# Substitutions in a nanobody designed against thioredoxin

Target, thioredoxin: MTTTHSIPVVDDDHFTAEVLEAERPVLVDFTAAWCPPCRMMKPVLEELAAERDDLAIVQVDVEDSTITAARYGVLSMPTFILFRGGAPVTQLVGARPKRRLERELDAVL

Starting nanobody (VHH): QLQLVESGGGLVQAGGSMRLSCAASRNIDINAMGWHRQAPGKQRELVAKILFATPTYADSVKGRFTISRDNTKNTVYLQMNSLKVEDTAVYYCAAASAEDGRRYWGQGTQVTVSS

Folding the sequences together gives this model.
Amino acid sequence: MTTTHSIPVVDDDHFTAEVLEAERPVLVDFTAAWCPPCRMMKPVLEELAAERDDLAIVQVDVEDSTITAARYGVLSMPTFILFRGGAPVTQLVGARPKRRLERELDAVL
Amino acid sequence: QLQLVESGGGLVQAGGSMRLSCAASRNIDINAMGWHRQAPGKQRELVAKILFATPTYADSVKGRFTISRDNTKNTVYLQMNSLKVEDTAVYYCAAASAEDGRRYWGQGTQVTVSS
Repeated sequence: MTTTHSIPVVDDDHFTAEVLEAERPVLVDFTAAWCPPCRMMKPVLEELAAERDDLAIVQVDVEDSTITAARYGVLSMPTFILFRGGAPVTQLVGARPKRRLERELDAVL
Repeated sequence: QLQLVESGGGLVQAGGSMRLSCAASRNIDINAMGWHRQAPGKQRELVAKILFATPTYADSVKGRFTISRDNTKNTVYLQMNSLKVEDTAVYYCAAASAEDGRRYWGQGTQVTVSS
């Protein structure tokens, strides 16, 4: 993990502690290294992480963390799931512009 | 090995309805089931999925398609109403199981909407 604004990667072993037990809502980006739309979203997520204090943002690599990806029904990438209080509260499938993602998050935060 | 068995495809007139079904061949823990489609010359896209009891729809089908699941039969359904020529595609059933960490795909069923 690099500097400030880097998006941490969370694996199967740490998902409960880092996502389900987190104090803030957590936006999870289910991603894959070979996925071009996933790479396009990384700068968007870094901007949101830098601008907002009301949520944490993490990534889960679906090829490394296959149990978590399957548990939450990730059938295509990217998939974004917002967790609050240990439960998924919204699921957004596919890349989208920053403003759309912000509106979708604001609707449920 | 888990197999997904699709049924219900075929030819239908625009404005009509069709119901797709997909049954899992084994009674394993399946967290999500859903449908993707691929039209000629286009990329495969999500149509709808259901994670436990919560559905997710593509914008292009909201209000026209309904996904539902019968947990006793490990079967997912896609009710497609107000069909348009643009809905013509091969529809693929998909499933994800946390039991083995795998995603499964059906062989696809053709849906053709004629004007």

The site comprises the target's helical residues T66, I67, A70, R71 and Y72, the loop from G73 to M77, and strand residues Q91 and V93. Numbering is sequential along each chain and follows no antibody scheme. All structures and outcomes are computed, and none has been confirmed by experiment. Each design is made from and compared with the parent, the best nanobody up to that point.

## 1. A95V+A98Y+R103D

In CDR3, A95 grazes target L75, A98 rests on target R71, and R103 packs against L75 and hydrogen-bonds to its backbone. The combination appears to impair predicted binding severely. No reliable pose emerges. Losing the arginine's contacts is a plausible cause, but the three effects cannot be separated.

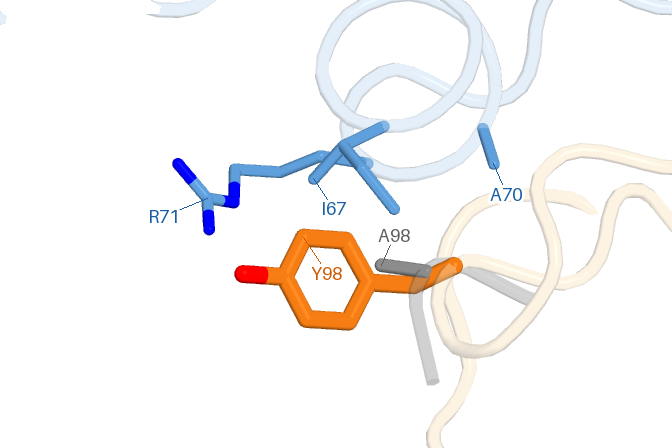
A98Y on the parent's pose, with the old side chain gray, the new one orange, and target I67, A70 and R71 blue. Each close-up shows one of several predicted models, with close polar atoms joined by dashes; the description keeps to bonds found in a majority of the models.

## 2. A96R+S97G+D100R

A96 in CDR3 sits against target A70, while S97 and D100 only brush target A70 and I67, respectively. With these substitutions, the binder is expected to underperform the parent by a wide margin. Its placement is uncertain, but arginine may be too large for the space A96 occupies.

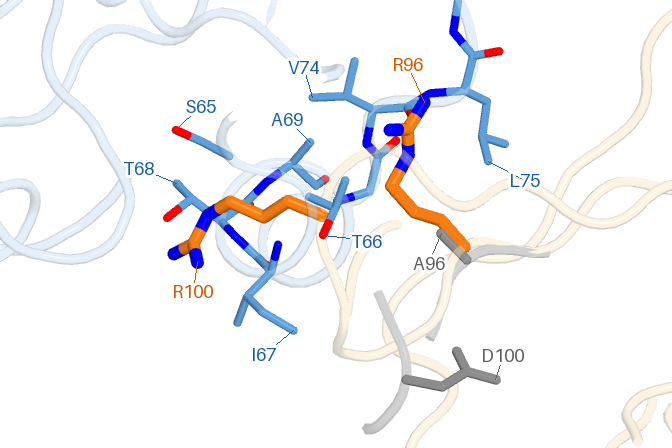
D100R and A96R on the parent's pose, near target S65 to A69 and G73 to S76.

## 3. L51V+D100I+G101M

L51 in CDR2 contacts target Y72. In CDR3, D100 skims target I67, and G101 skims target T66, I67 and A70. This set is a heavy loser in predicted binding, with no dependable pose. Valine may fall short of Y72, or methionine may crowd the helix.

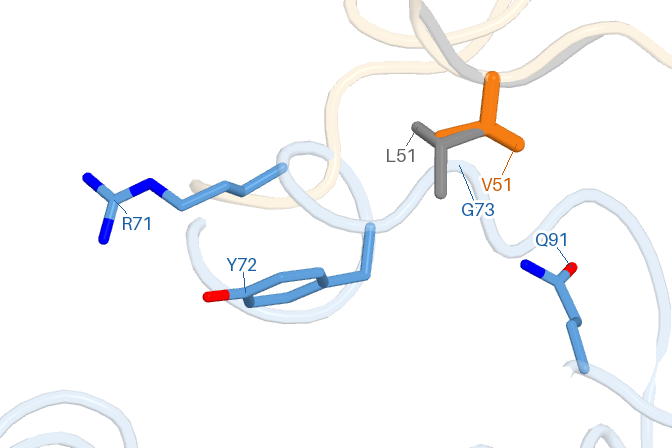
L51V on the parent's pose, near target R71, Y72, G73 and Q91.

## 4. L51G+F52L+R103L

L51 lies against target Y72, F52 lightly touches target R71, and R103 holds target L75. The substitutions appear highly detrimental to modelled binding. The new contacts are unresolved, although glycine offers Y72 no side chain and leucine cannot donate arginine's side-chain hydrogen bond, so either could contribute.

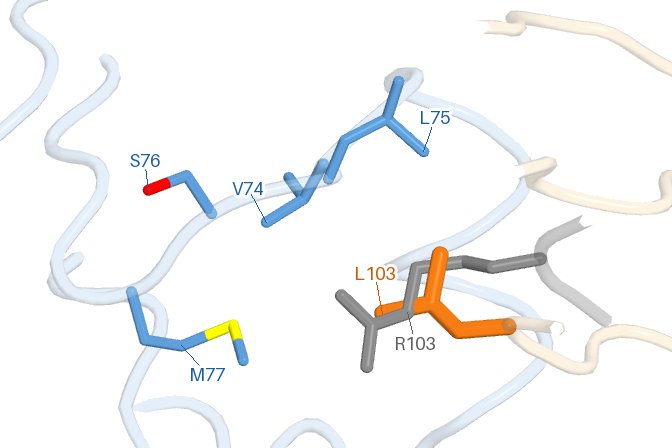
R103L beside target V74, L75, S76 and M77.

## 5. K49S+A95Q+S97V

K49 in CDR2 hydrogen-bonds to the target's G73 backbone and Q91 while leaning on L75. Binder A95 and S97 make marginal contact with target L75 and A70. The changes appear to weaken predicted binding greatly, and the pose is uncertain. Serine is probably too short to link loop and strand, though the CDR3 changes may also matter.

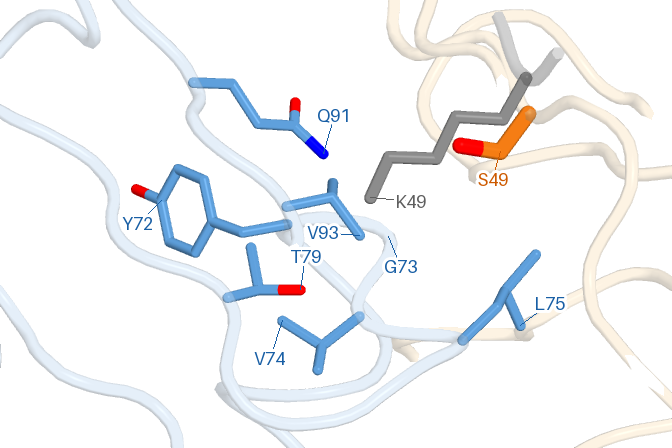
K49S with target G73, L75, Q91 and their neighbours.

## 6. N31M+L51F+S97N

N31 in CDR1 rests on target A70 and R71, L51 meets target Y72, and S97 grazes A70. As long as all three substitutions are included, the binder is predicted to fall far behind the parent. Without a trustworthy pose, the contacts do not show which is responsible.

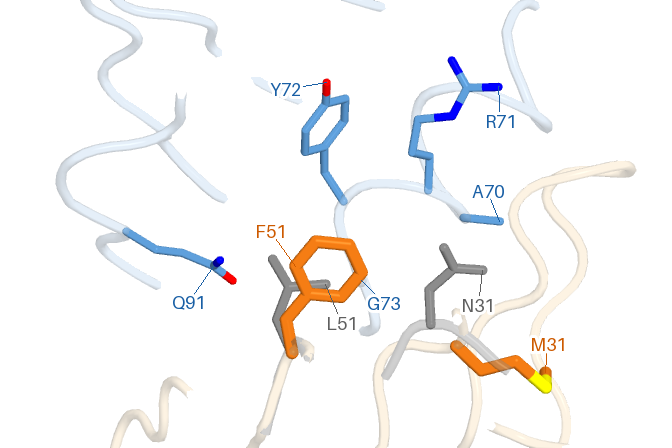
L51F and N31M on the parent's pose, near target A70 to G73 and Q91.

## 7. K49W

K49 connects target G73, L75 and Q91. Tryptophan here is a loser for predicted binding by a large margin, and the binder cannot be placed reliably. The rigid ring probably cannot reproduce the hydrogen bonds made by lysine's slender, amine-tipped chain.

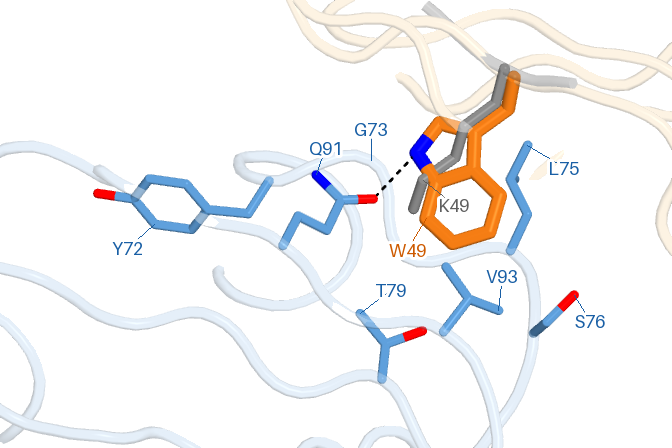
K49W among target G73, L75, Q91 and V93.

## 8. A96V

A96 packs its methyl group against target A70. A96V appears strongly detrimental to computed binding and leaves the pose undetermined. Valine is only modestly larger, which suggests little room for a branched side chain against the helix.

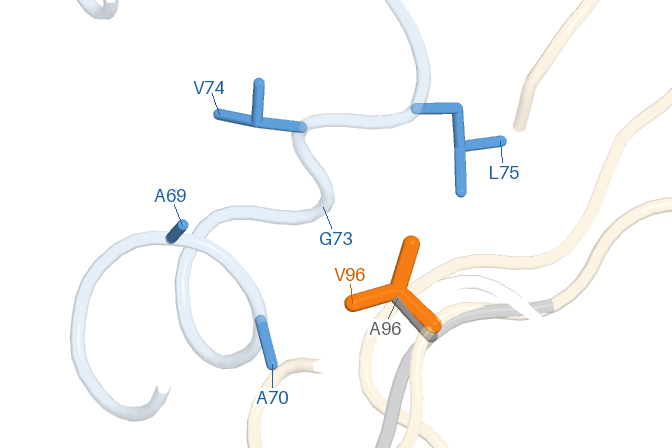
A96V on the parent's pose, near target A69, A70 and G73 to L75.

## 9. A32L

A32 in CDR1 lies against target G73. A32L appears to impair predicted binding sharply. No dependable contacts are available, but glycine permits a close approach, and leucine would likely push the surfaces apart.

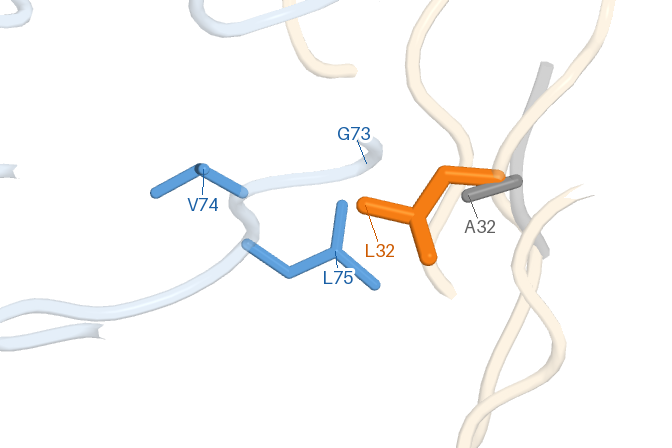
A32L on the parent's pose, beside target G73, V74 and L75.

## 10. A96Y

A96 contacts A70 on the target helix. With tyrosine in its place, the binder is expected to bind far more weakly than the parent. The pose is again uncertain. As with valine, crowding is the likely reason.

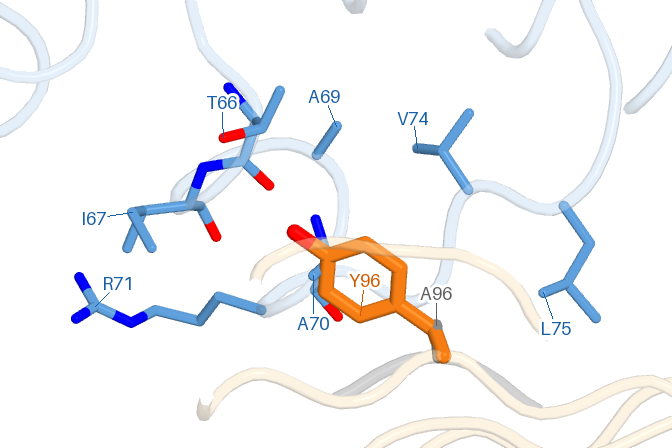
A96Y on the parent's pose, near target T66, I67, A70 and R71.

## 11. T56H

T56 in CDR2 makes only glancing contact with target Q91 and V93. T56H is a loser for predicted binding, though less drastically than the preceding designs. It yields no reliable pose, and threonine's faint contacts do not readily explain the decline.

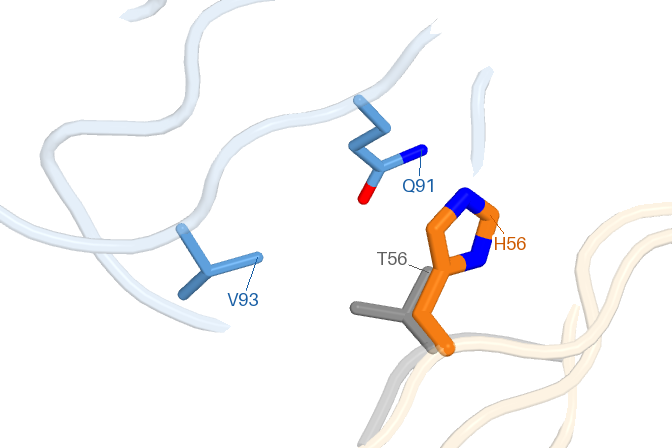
T56H beside target Q91 and V93.

## 12. R103Y

R103 both packs against target L75 and hydrogen-bonds to its backbone. R103Y appears detrimental to modelled binding, and the new contacts are unresolved. Tyrosine can pack and donate a hydrogen bond, but may lack the flexibility to do both here.

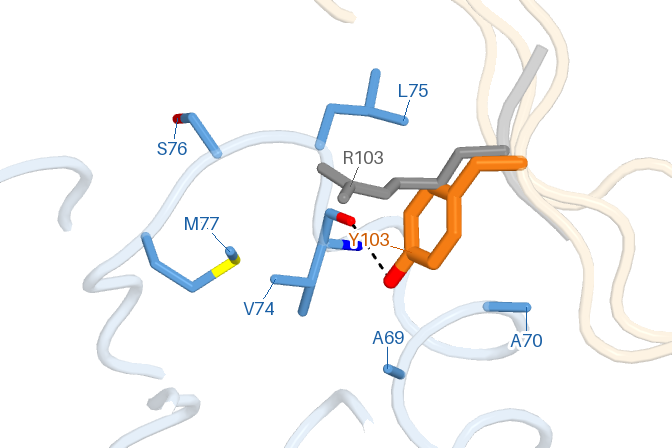
R103Y near target A69, A70 and V74 to M77.

## 13. L51F+A53G+R102S

L51 contacts target Y72, whereas A53 in CDR2 and R102 in CDR3 have no persistent partner on the target. The combination appears to improve predicted binding, and this design becomes the parent.

F51 spreads across target R71, Y72 and G73. The backbone of binder G101 gains a hydrogen bond to target T66, and binder R103 trades its packing on target L75 for a salt bridge with target E63. Binder N31 stops packing against R71. The broader aromatic contact may help, but L51F is also present in the much poorer design 6, so the accompanying substitutions matter and none can take sole credit.

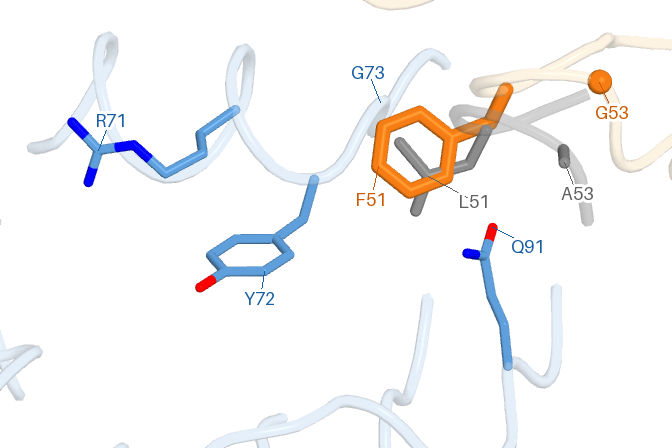
L51F and A53G with target R71, Y72, G73 and Q91.

## 14. R103G

In the new parent, R103 rests on target V62 and pairs with target E63. Carrying R103G, the binder is predicted to underperform the parent badly, with no well-defined pose. Glycine removes the side chain behind both contacts and may also loosen CDR3.

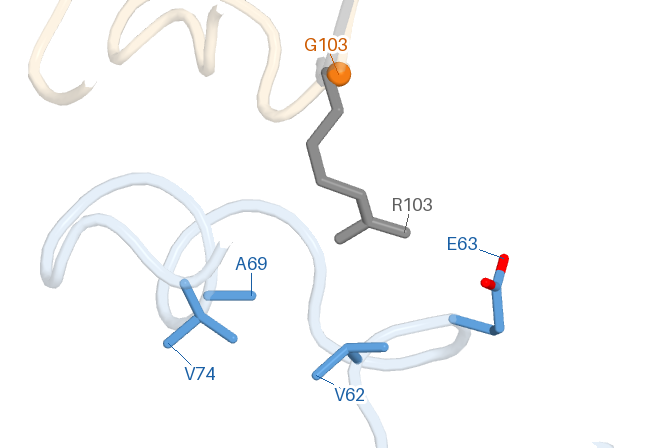
R103G on the parent's pose, near target V62, E63, A69 and V74.

## 15. D100A

Binder D100 only brushes target I67. D100A is a winner for predicted binding by a large margin and is carried forward in the new parent.

A100 has no lasting target contact, but the interface shifts elsewhere. Binder N31 packs against target R71 again, and binder R103 leaves target E63 to pack on target L75 and hydrogen-bond to its backbone. Binder F51 loses its contact with R71, and framework D59 loses a salt bridge with target R100. The benefit is probably indirect: replacing a carboxylate near hydrophobic I67 with a small neutral group may let CDR3 settle better. The bulkier arginine and isoleucine in designs 2 and 3 come with other changes, so their own effects are unknown.

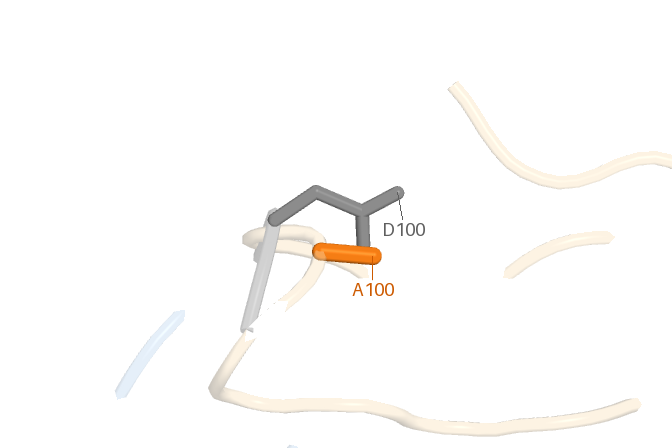
D100A, with no target residue near enough to be drawn.

## 16. N31F

N31 now packs against target A70 and R71 and hydrogen-bonds to the R71 backbone. N31F appears very detrimental to predicted binding, and placement becomes unreliable. Phenylalanine has no polar group for that bond and may be too bulky beside the helix.

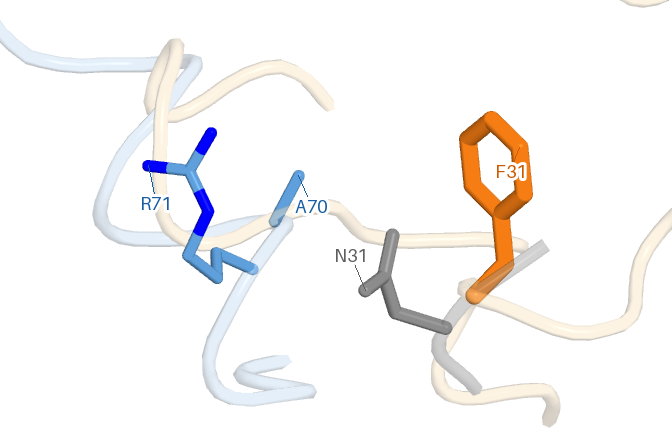
N31F on the parent's pose, beside target A70 and R71.

## 17. N31D+G34V+A96Y

N31 engages target A70 and R71, G34 in CDR1 grazes target L75, and A96 sits on A70. Together the substitutions appear to impair computed binding severely, leaving no credible pose. A96Y, damaging alone in design 10, may be sufficient cause; the effects of the other two are not isolated.

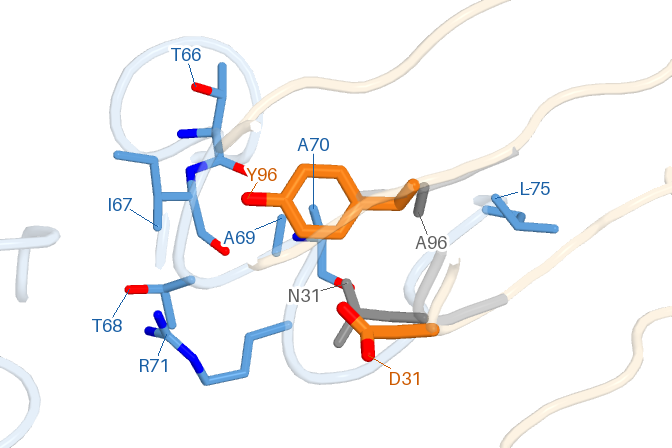
A96Y and N31D on the parent's pose, near target T66 to R71 and L75.

## Overall design and interface preferences

The best design is design 15, which carries L51F+A53G+D100A+R102S. Its predicted binding is far better than that of the starting nanobody, and its interface is modelled with moderate confidence.

Final sequence: QLQLVESGGGLVQAGGSMRLSCAASRNIDINAMGWHRQAPGKQRELVAKIFFGTPTYADSVKGRFTISRDNTKNTVYLQMNSLKVEDTAVYYCAAASAEAGSRYWGQGTQVTVSS

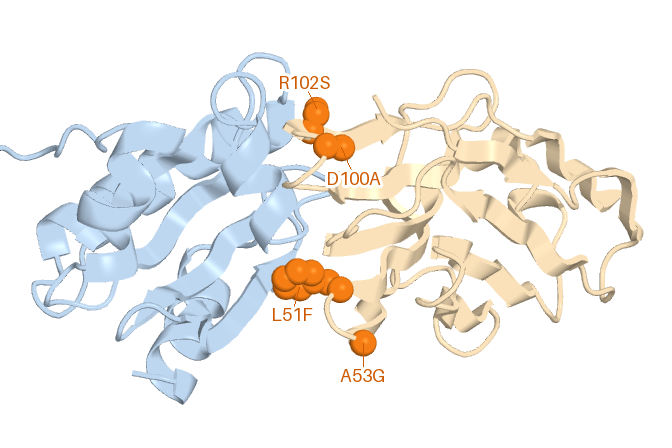
The final complex, with thioredoxin pale blue, the nanobody pale orange, and side chains that differ from the start as orange spheres.

The predictions favor a binder that surrounds target L75 and hydrogen-bonds to the backbone of its loop. Binder A32, H36, K49, A94 and R103 all pack against that leucine; H36 and R103 also bond to its backbone, while K49 links target G73 and Q91. Long, flexible hydrogen-bond donors suit positions 49 and 103, where every design with a replacement fares worse.

Along the helix and at target G73, the predictions favor a close fit, with alanine at binder positions 32 and 96 and a compact polar asparagine at 31. The best design also has an aromatic F51 over target Y72 and G73, and a G101 backbone bond to target T66, although neither position is tested alone. Threonine is preferred to histidine at 56, facing target V93, and alanine to aspartate at 100. The changes to avoid are added bulk at 31, 32 or 96 and the loss of K49 or R103.